# A minibinder against a plasmid stabilization protein

The target was a plasmid stabilization protein from Eubacteriales.

Target sequence: MIIEYLEAALSDLDNITDYYYITFGIDSAQKIYEQIRETVSRLERFPNSGTPSKDRLLKLLGYKEIYSGRFVIVYRADEGEGKVFINHIADTQTDYPNLFK

Starting binder sequence: HLLTPEEEKYIKAYGKAKREVRKVFISAHKKAKKEGKVSDEKSRELMKLLLELLKKEGISPEELMRIKKELKEAGSDPKELEKVIEKYKKKYDQ

Binding was never measured, and all structures and outcomes described here were computed predictions.

## Helix 1 and the acidic patch

With R22Y, the binder was predicted to grip the target far worse. Arg22, on binder helix 1, had lain against target Asp14 and Asp18 and formed salt bridges with them. With tyrosine there, no reliable binding arrangement emerged, probably because a neutral ring could not replace a positive charge beside these carboxylates. The starting design remained the parent sequence.

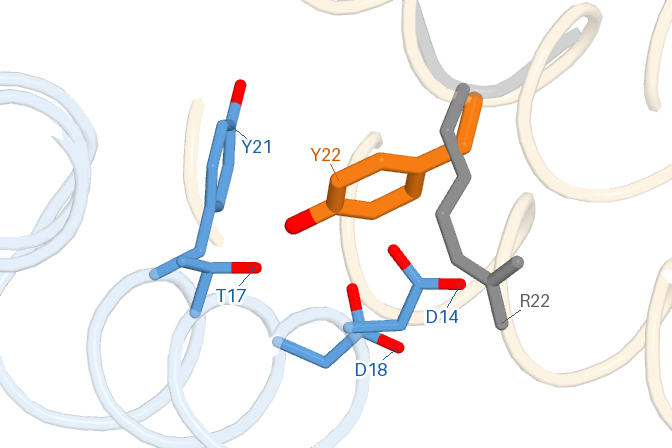
R22Y is overlaid on the parent's pose near target Asp14, Thr17, Asp18 and Tyr21, with the old side chain gray, the new one orange and target residues blue. Throughout, dashed lines are the polar contacts of just the one model drawn; only those that persist from model to model count as bonds in the text.

In the R19D variant, the modelled interaction was strongly disfavoured. Binder Arg19, about a turn earlier on the same helix, had formed salt bridges with target Glu7 and Asp14 while resting against Leu10 and Asp14. The variant could not be placed on the target with confidence. Aspartate presumably turned attraction to the acidic patch into repulsion.

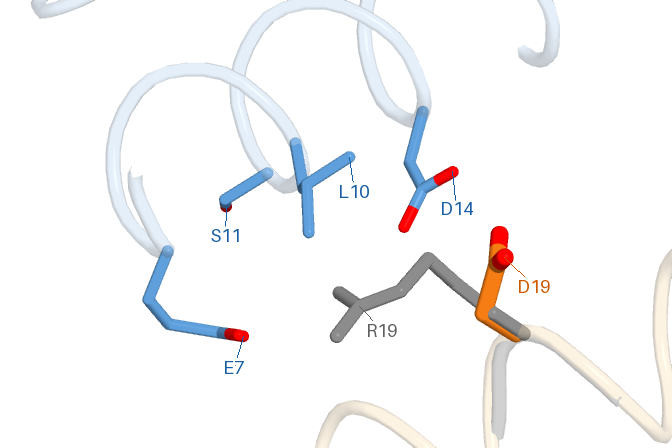
R19D is superimposed on the parent's pose beside target Glu7, Leu10, Ser11 and Asp14.

With R19F installed, the design was computed to be a far inferior binder, and its position on the target was again uncertain. Phenylalanine could in principle have offered target Leu10 a nonpolar partner, but it had no charge to pair with the neighbouring acids.

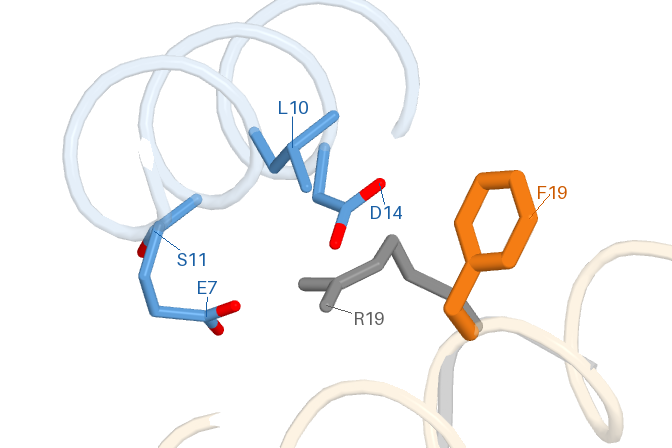
R19F is laid onto the parent's pose, with target Glu7, Leu10, Ser11 and Asp14 drawn.

The R19N form was predicted to grip much less tightly, and it too lacked a dependable pose. Asparagine is polar but short and neutral, so hydrogen bonding alone seemed no substitute for arginine's reach and charge. The parent sequence kept Arg19.

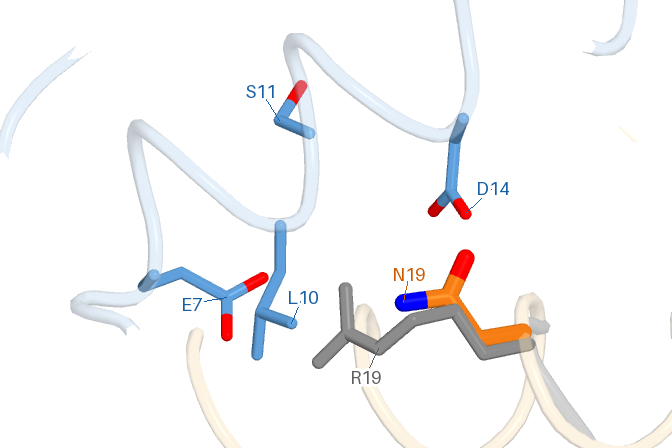
R19N is shown in the parent's pose next to target Glu7, Leu10, Ser11 and Asp14.

## The early turns of helix 1, near target Glu7

With I11K, the predicted grip stayed about the same. Binder Ile11 had only grazed target Glu7, and lysine made no lasting target contact despite its complementary charge. Farther along the helix, binder Lys30 gained a hydrogen bond to target Gln30. The mutation was not retained.

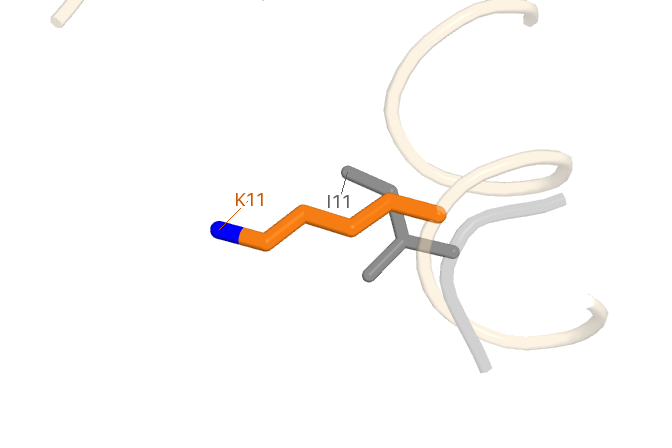
I11K is shown with no target residue close enough to draw.

Under the Y14T mutation, the modelled interaction was favoured. Neither tyrosine nor threonine at this helix 1 position touched the target consistently. Binder Lys30 gained a hydrogen bond to target Gln30, but that had also happened with I11K to no advantage, so the contacts left the improvement unexplained. Y14T entered the parent sequence.

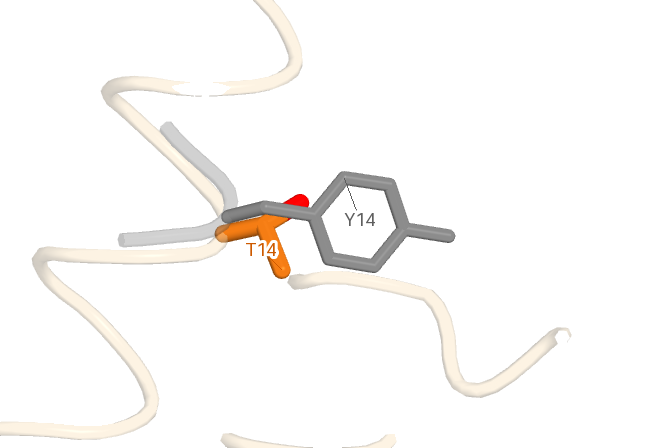
Y14T is shown without any target residue in drawing range.

With G15R installed, the design was predicted to be an inferior binder to this new parent. Arginine, like the binder's Gly15 before it, merely brushed target Glu7 and formed no salt bridge. Binder Arg44 gained a hydrogen bond to the backbone of target Thr23. These contacts did not account for the decline, and glycine was kept.

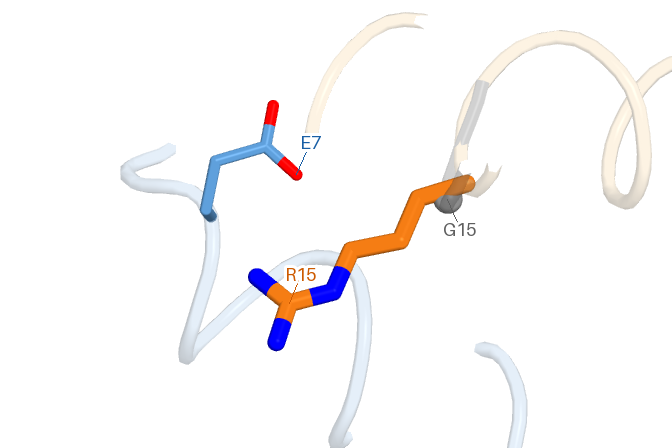
G15R is shown beside target Glu7.

The R19Y form was computed to grip far less tightly. Binder Arg19 had paired with target Glu7 and Asp14 and lain along Leu10, whereas the tyrosine variant gave no trustworthy pose. Acidic, amide and aromatic replacements had all fared alike, suggesting that this site needed a long, positively charged side chain. Arg19 stayed.

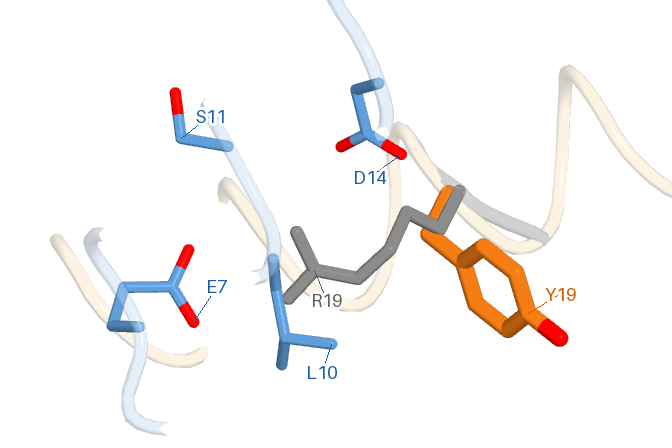
R19Y is overlaid on the parent's pose among target Glu7, Leu10, Ser11 and Asp14.

## Around the target's Gly25 loop

With R44W, the binder was predicted to grip the target worse. Arg44, on binder helix 2, had stretched across target Tyr21, Ile22 and Gly25. Tryptophan gave up that packing and made a hydrogen bond to the Ile22 backbone. The binder also lost the contact between its own Ile26 and target Ile26, the salt bridge from its Lys33 to target Asp27, and the hydrogen bond from its Ser43 to target Tyr21. The rigid indole may have disturbed the surrounding fit, and it was not kept.

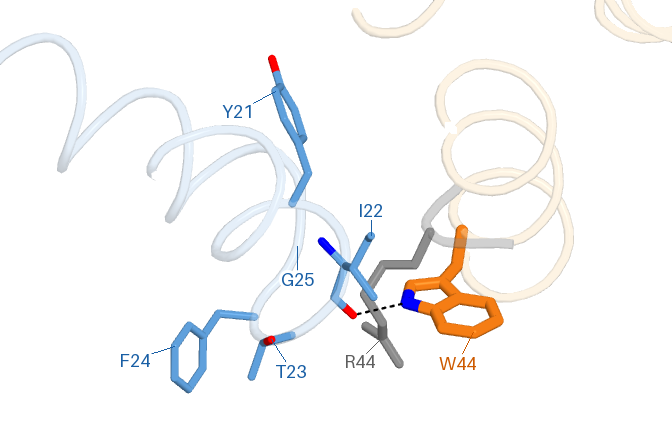
R44W is shown with target Tyr21, Ile22, Thr23, Phe24 and Gly25.

In the R44Y variant, the computed interaction was disfavoured. Tyrosine made only glancing contact with target Ile22, in place of arginine's broad packing, although binder His29 gained a hydrogen bond to target Tyr21. The flexible arginine apparently followed this end of the target helix better than either aromatic residue, and it remained in the parent sequence.

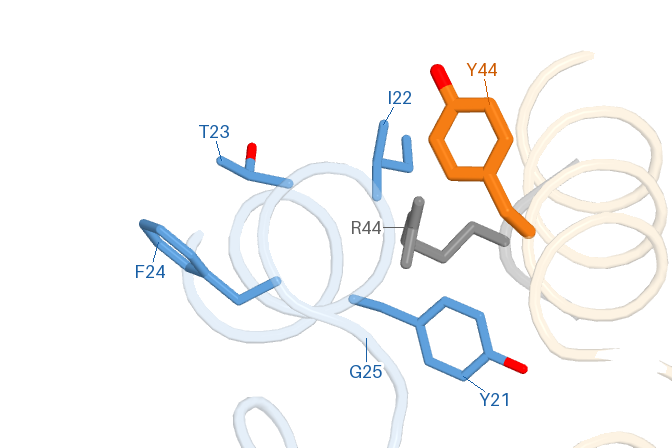
R44Y is shown alongside target Tyr21, Ile22, Thr23, Phe24 and Gly25.

With K48Y installed, the design was predicted to be a roughly equivalent binder. Lys48 on binder helix 2 had only skimmed target Ile22, and tyrosine did the same. The ring appeared to find no extra surface to cover, and the mutation was set aside.

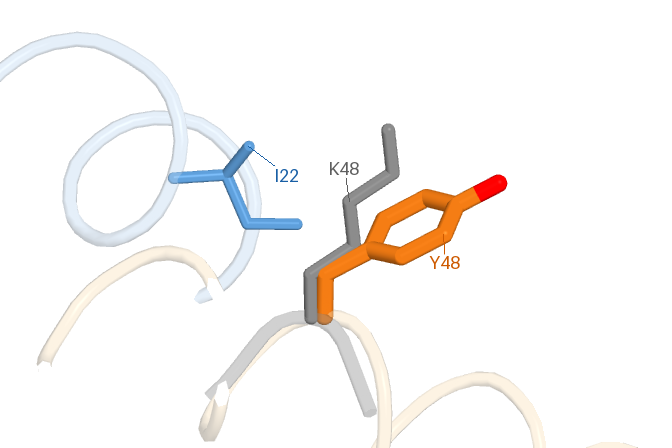
K48Y is shown near target Ile22.

The K30F form was modelled as gripping less tightly. Lys30 on binder helix 1 had leaned against target Ile26 while donating a hydrogen bond to Gln30. Phenylalanine preserved the packing but could not make the bond. The position probably suited lysine's combination of a hydrocarbon stem and a charged tip, and lysine was retained.

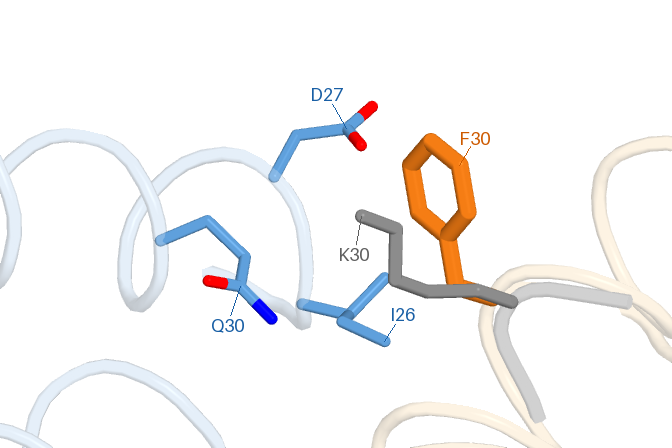
K30F is shown with target Ile26, Asp27 and Gln30.

## The surface formed by target Asp18, Tyr21 and Ile22

With L51V, the binder was predicted to grip the target better. At this helix 2 position, leucine and valine both sat against target Asp18 and Ile22. The difference lay nearby, where binder Met47 now packed against target Asp18 and binder Lys48 settled onto target Ile22. The shorter side chain may have let the helix seat more closely. L51V joined Y14T in the parent sequence.

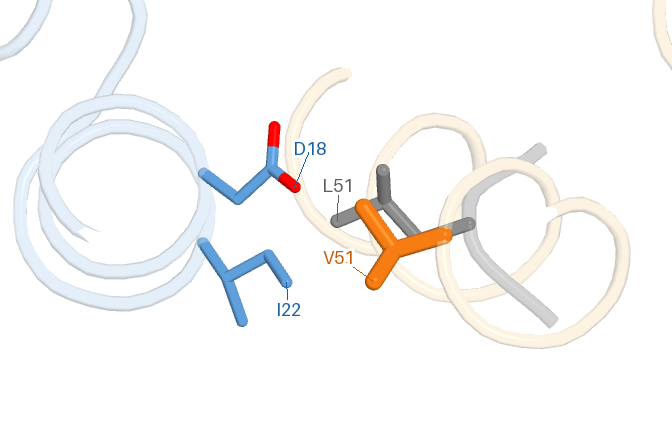
L51V is shown beside target Asp18 and Ile22.

Under the H29M mutation, the computed interaction was favoured. Like His29 on binder helix 1, methionine touched target Tyr21 and Ile26 only lightly. However, binder Phe25, a turn away, came to rest against target Tyr21, while binder Lys30 lost its packing against target Gln30. The flexible, nonpolar methionine perhaps helped indirectly by letting the aromatic rings meet. H29M was carried forward.

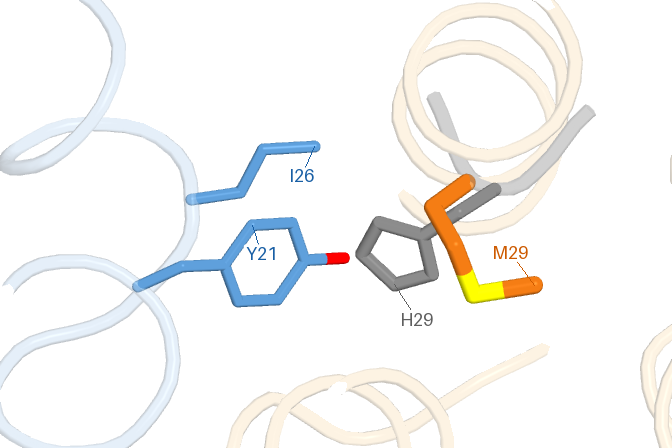
H29M is shown near target Tyr21 and Ile26.

With F25D installed, the design was predicted to be a far inferior binder. Phe25 on binder helix 1 had packed against target Tyr21, but aspartate held no steady target contact, and the binder adopted a different pose. A small, charged group was probably ill suited to a site that had paired nonpolar surfaces. Phe25 was kept.

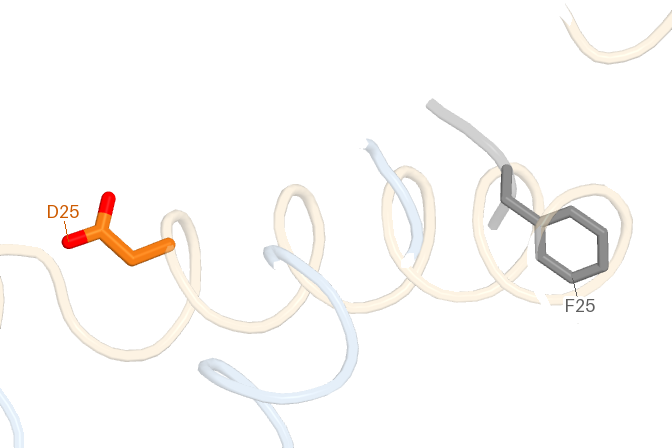
F25D is shown with the parent binder laid onto the new pose and no target residue near enough to draw.

## Helix 4, away from the contact surface

The L81Q form was expected to grip about as tightly as the parent sequence. Neither leucine nor glutamine at this binder helix 4 position made persistent contact with the target. Elsewhere, binder Lys30 regained its packing against target Gln30, and binder Arg44 lost a hydrogen bond to the backbone of target Ile22. The mutation was not adopted.

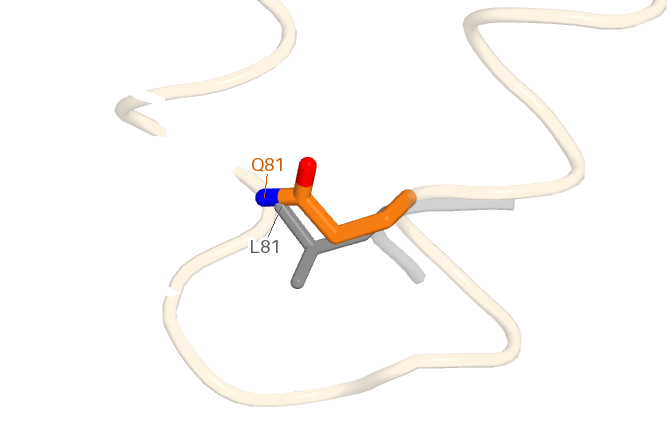
L81Q is shown with no target residue in drawing range.

With E82K, the predicted grip was about the same. The mutation reversed a charge on binder helix 4, but neither side chain engaged the target steadily. Added positive charge seemed to bring little when it had no acidic partner on the target, and the parent sequence was left unchanged.

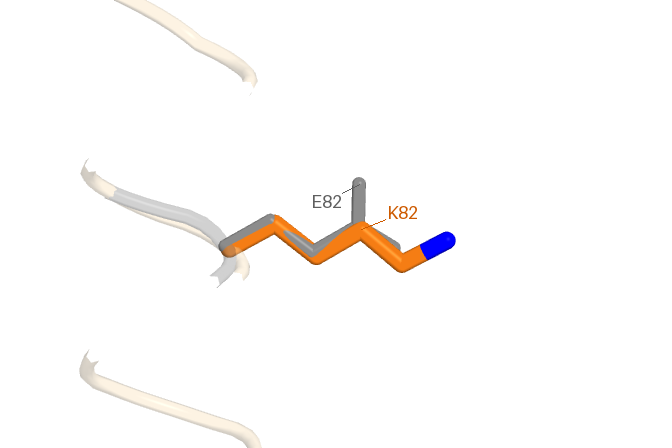
E82K is shown without a target residue close enough to draw.

## The interface as a whole

The best design of the series was Y14T+L51V+H29M. It was predicted to bind far better than the starting design, and its interface was modelled with confidence.

Final binder sequence: HLLTPEEEKYIKATGKAKREVRKVFISAMKKAKKEGKVSDEKSRELMKLLVELLKKEGISPEELMRIKKELKEAGSDPKELEKVIEKYKKKYDQ

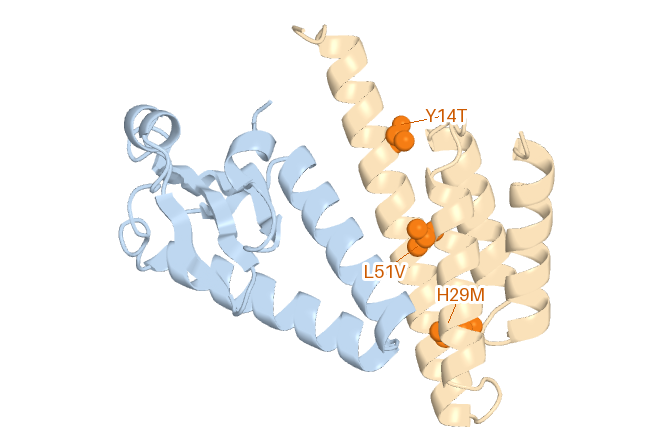
The final complex is shown with the target pale blue, the binder pale orange and the side chains that differ from the start as orange spheres.

The predictions favoured long, positive side chains facing the target's acidic patch, with binder Arg19 reaching target Glu7 and Asp14, and binder Arg22 reaching target Asp14 and Asp18. Beside that patch, they favoured nonpolar cover for target Tyr21 and Ile22, shared among binder Phe25, Ile26, Met47 and Val51 and the side chain of Lys48. Valine was preferred to leucine at binder position 51, and methionine to histidine at 29, in each case apparently through the contacts of neighbours. Threonine was preferred to tyrosine at binder position 14 for no evident reason.

Around the target's loop, the predictions favoured flexible side chains able both to pack and to donate hydrogen bonds. Binder Arg44 covered target Tyr21, Ile22 and Gly25 and bonded to the backbone of Ile22 and Thr23, while binder Lys30 spanned target Ile26 and Gln30. Binder Lys33 paired with target Asp27 and binder Ser43 bonded to target Tyr21, though neither position was varied.

The changes to avoid in the binder, by these predictions, were above all the loss of arginine at 19 or 22 and an acid at 25, followed by aromatic rings at 30 or 44 and arginine at 15.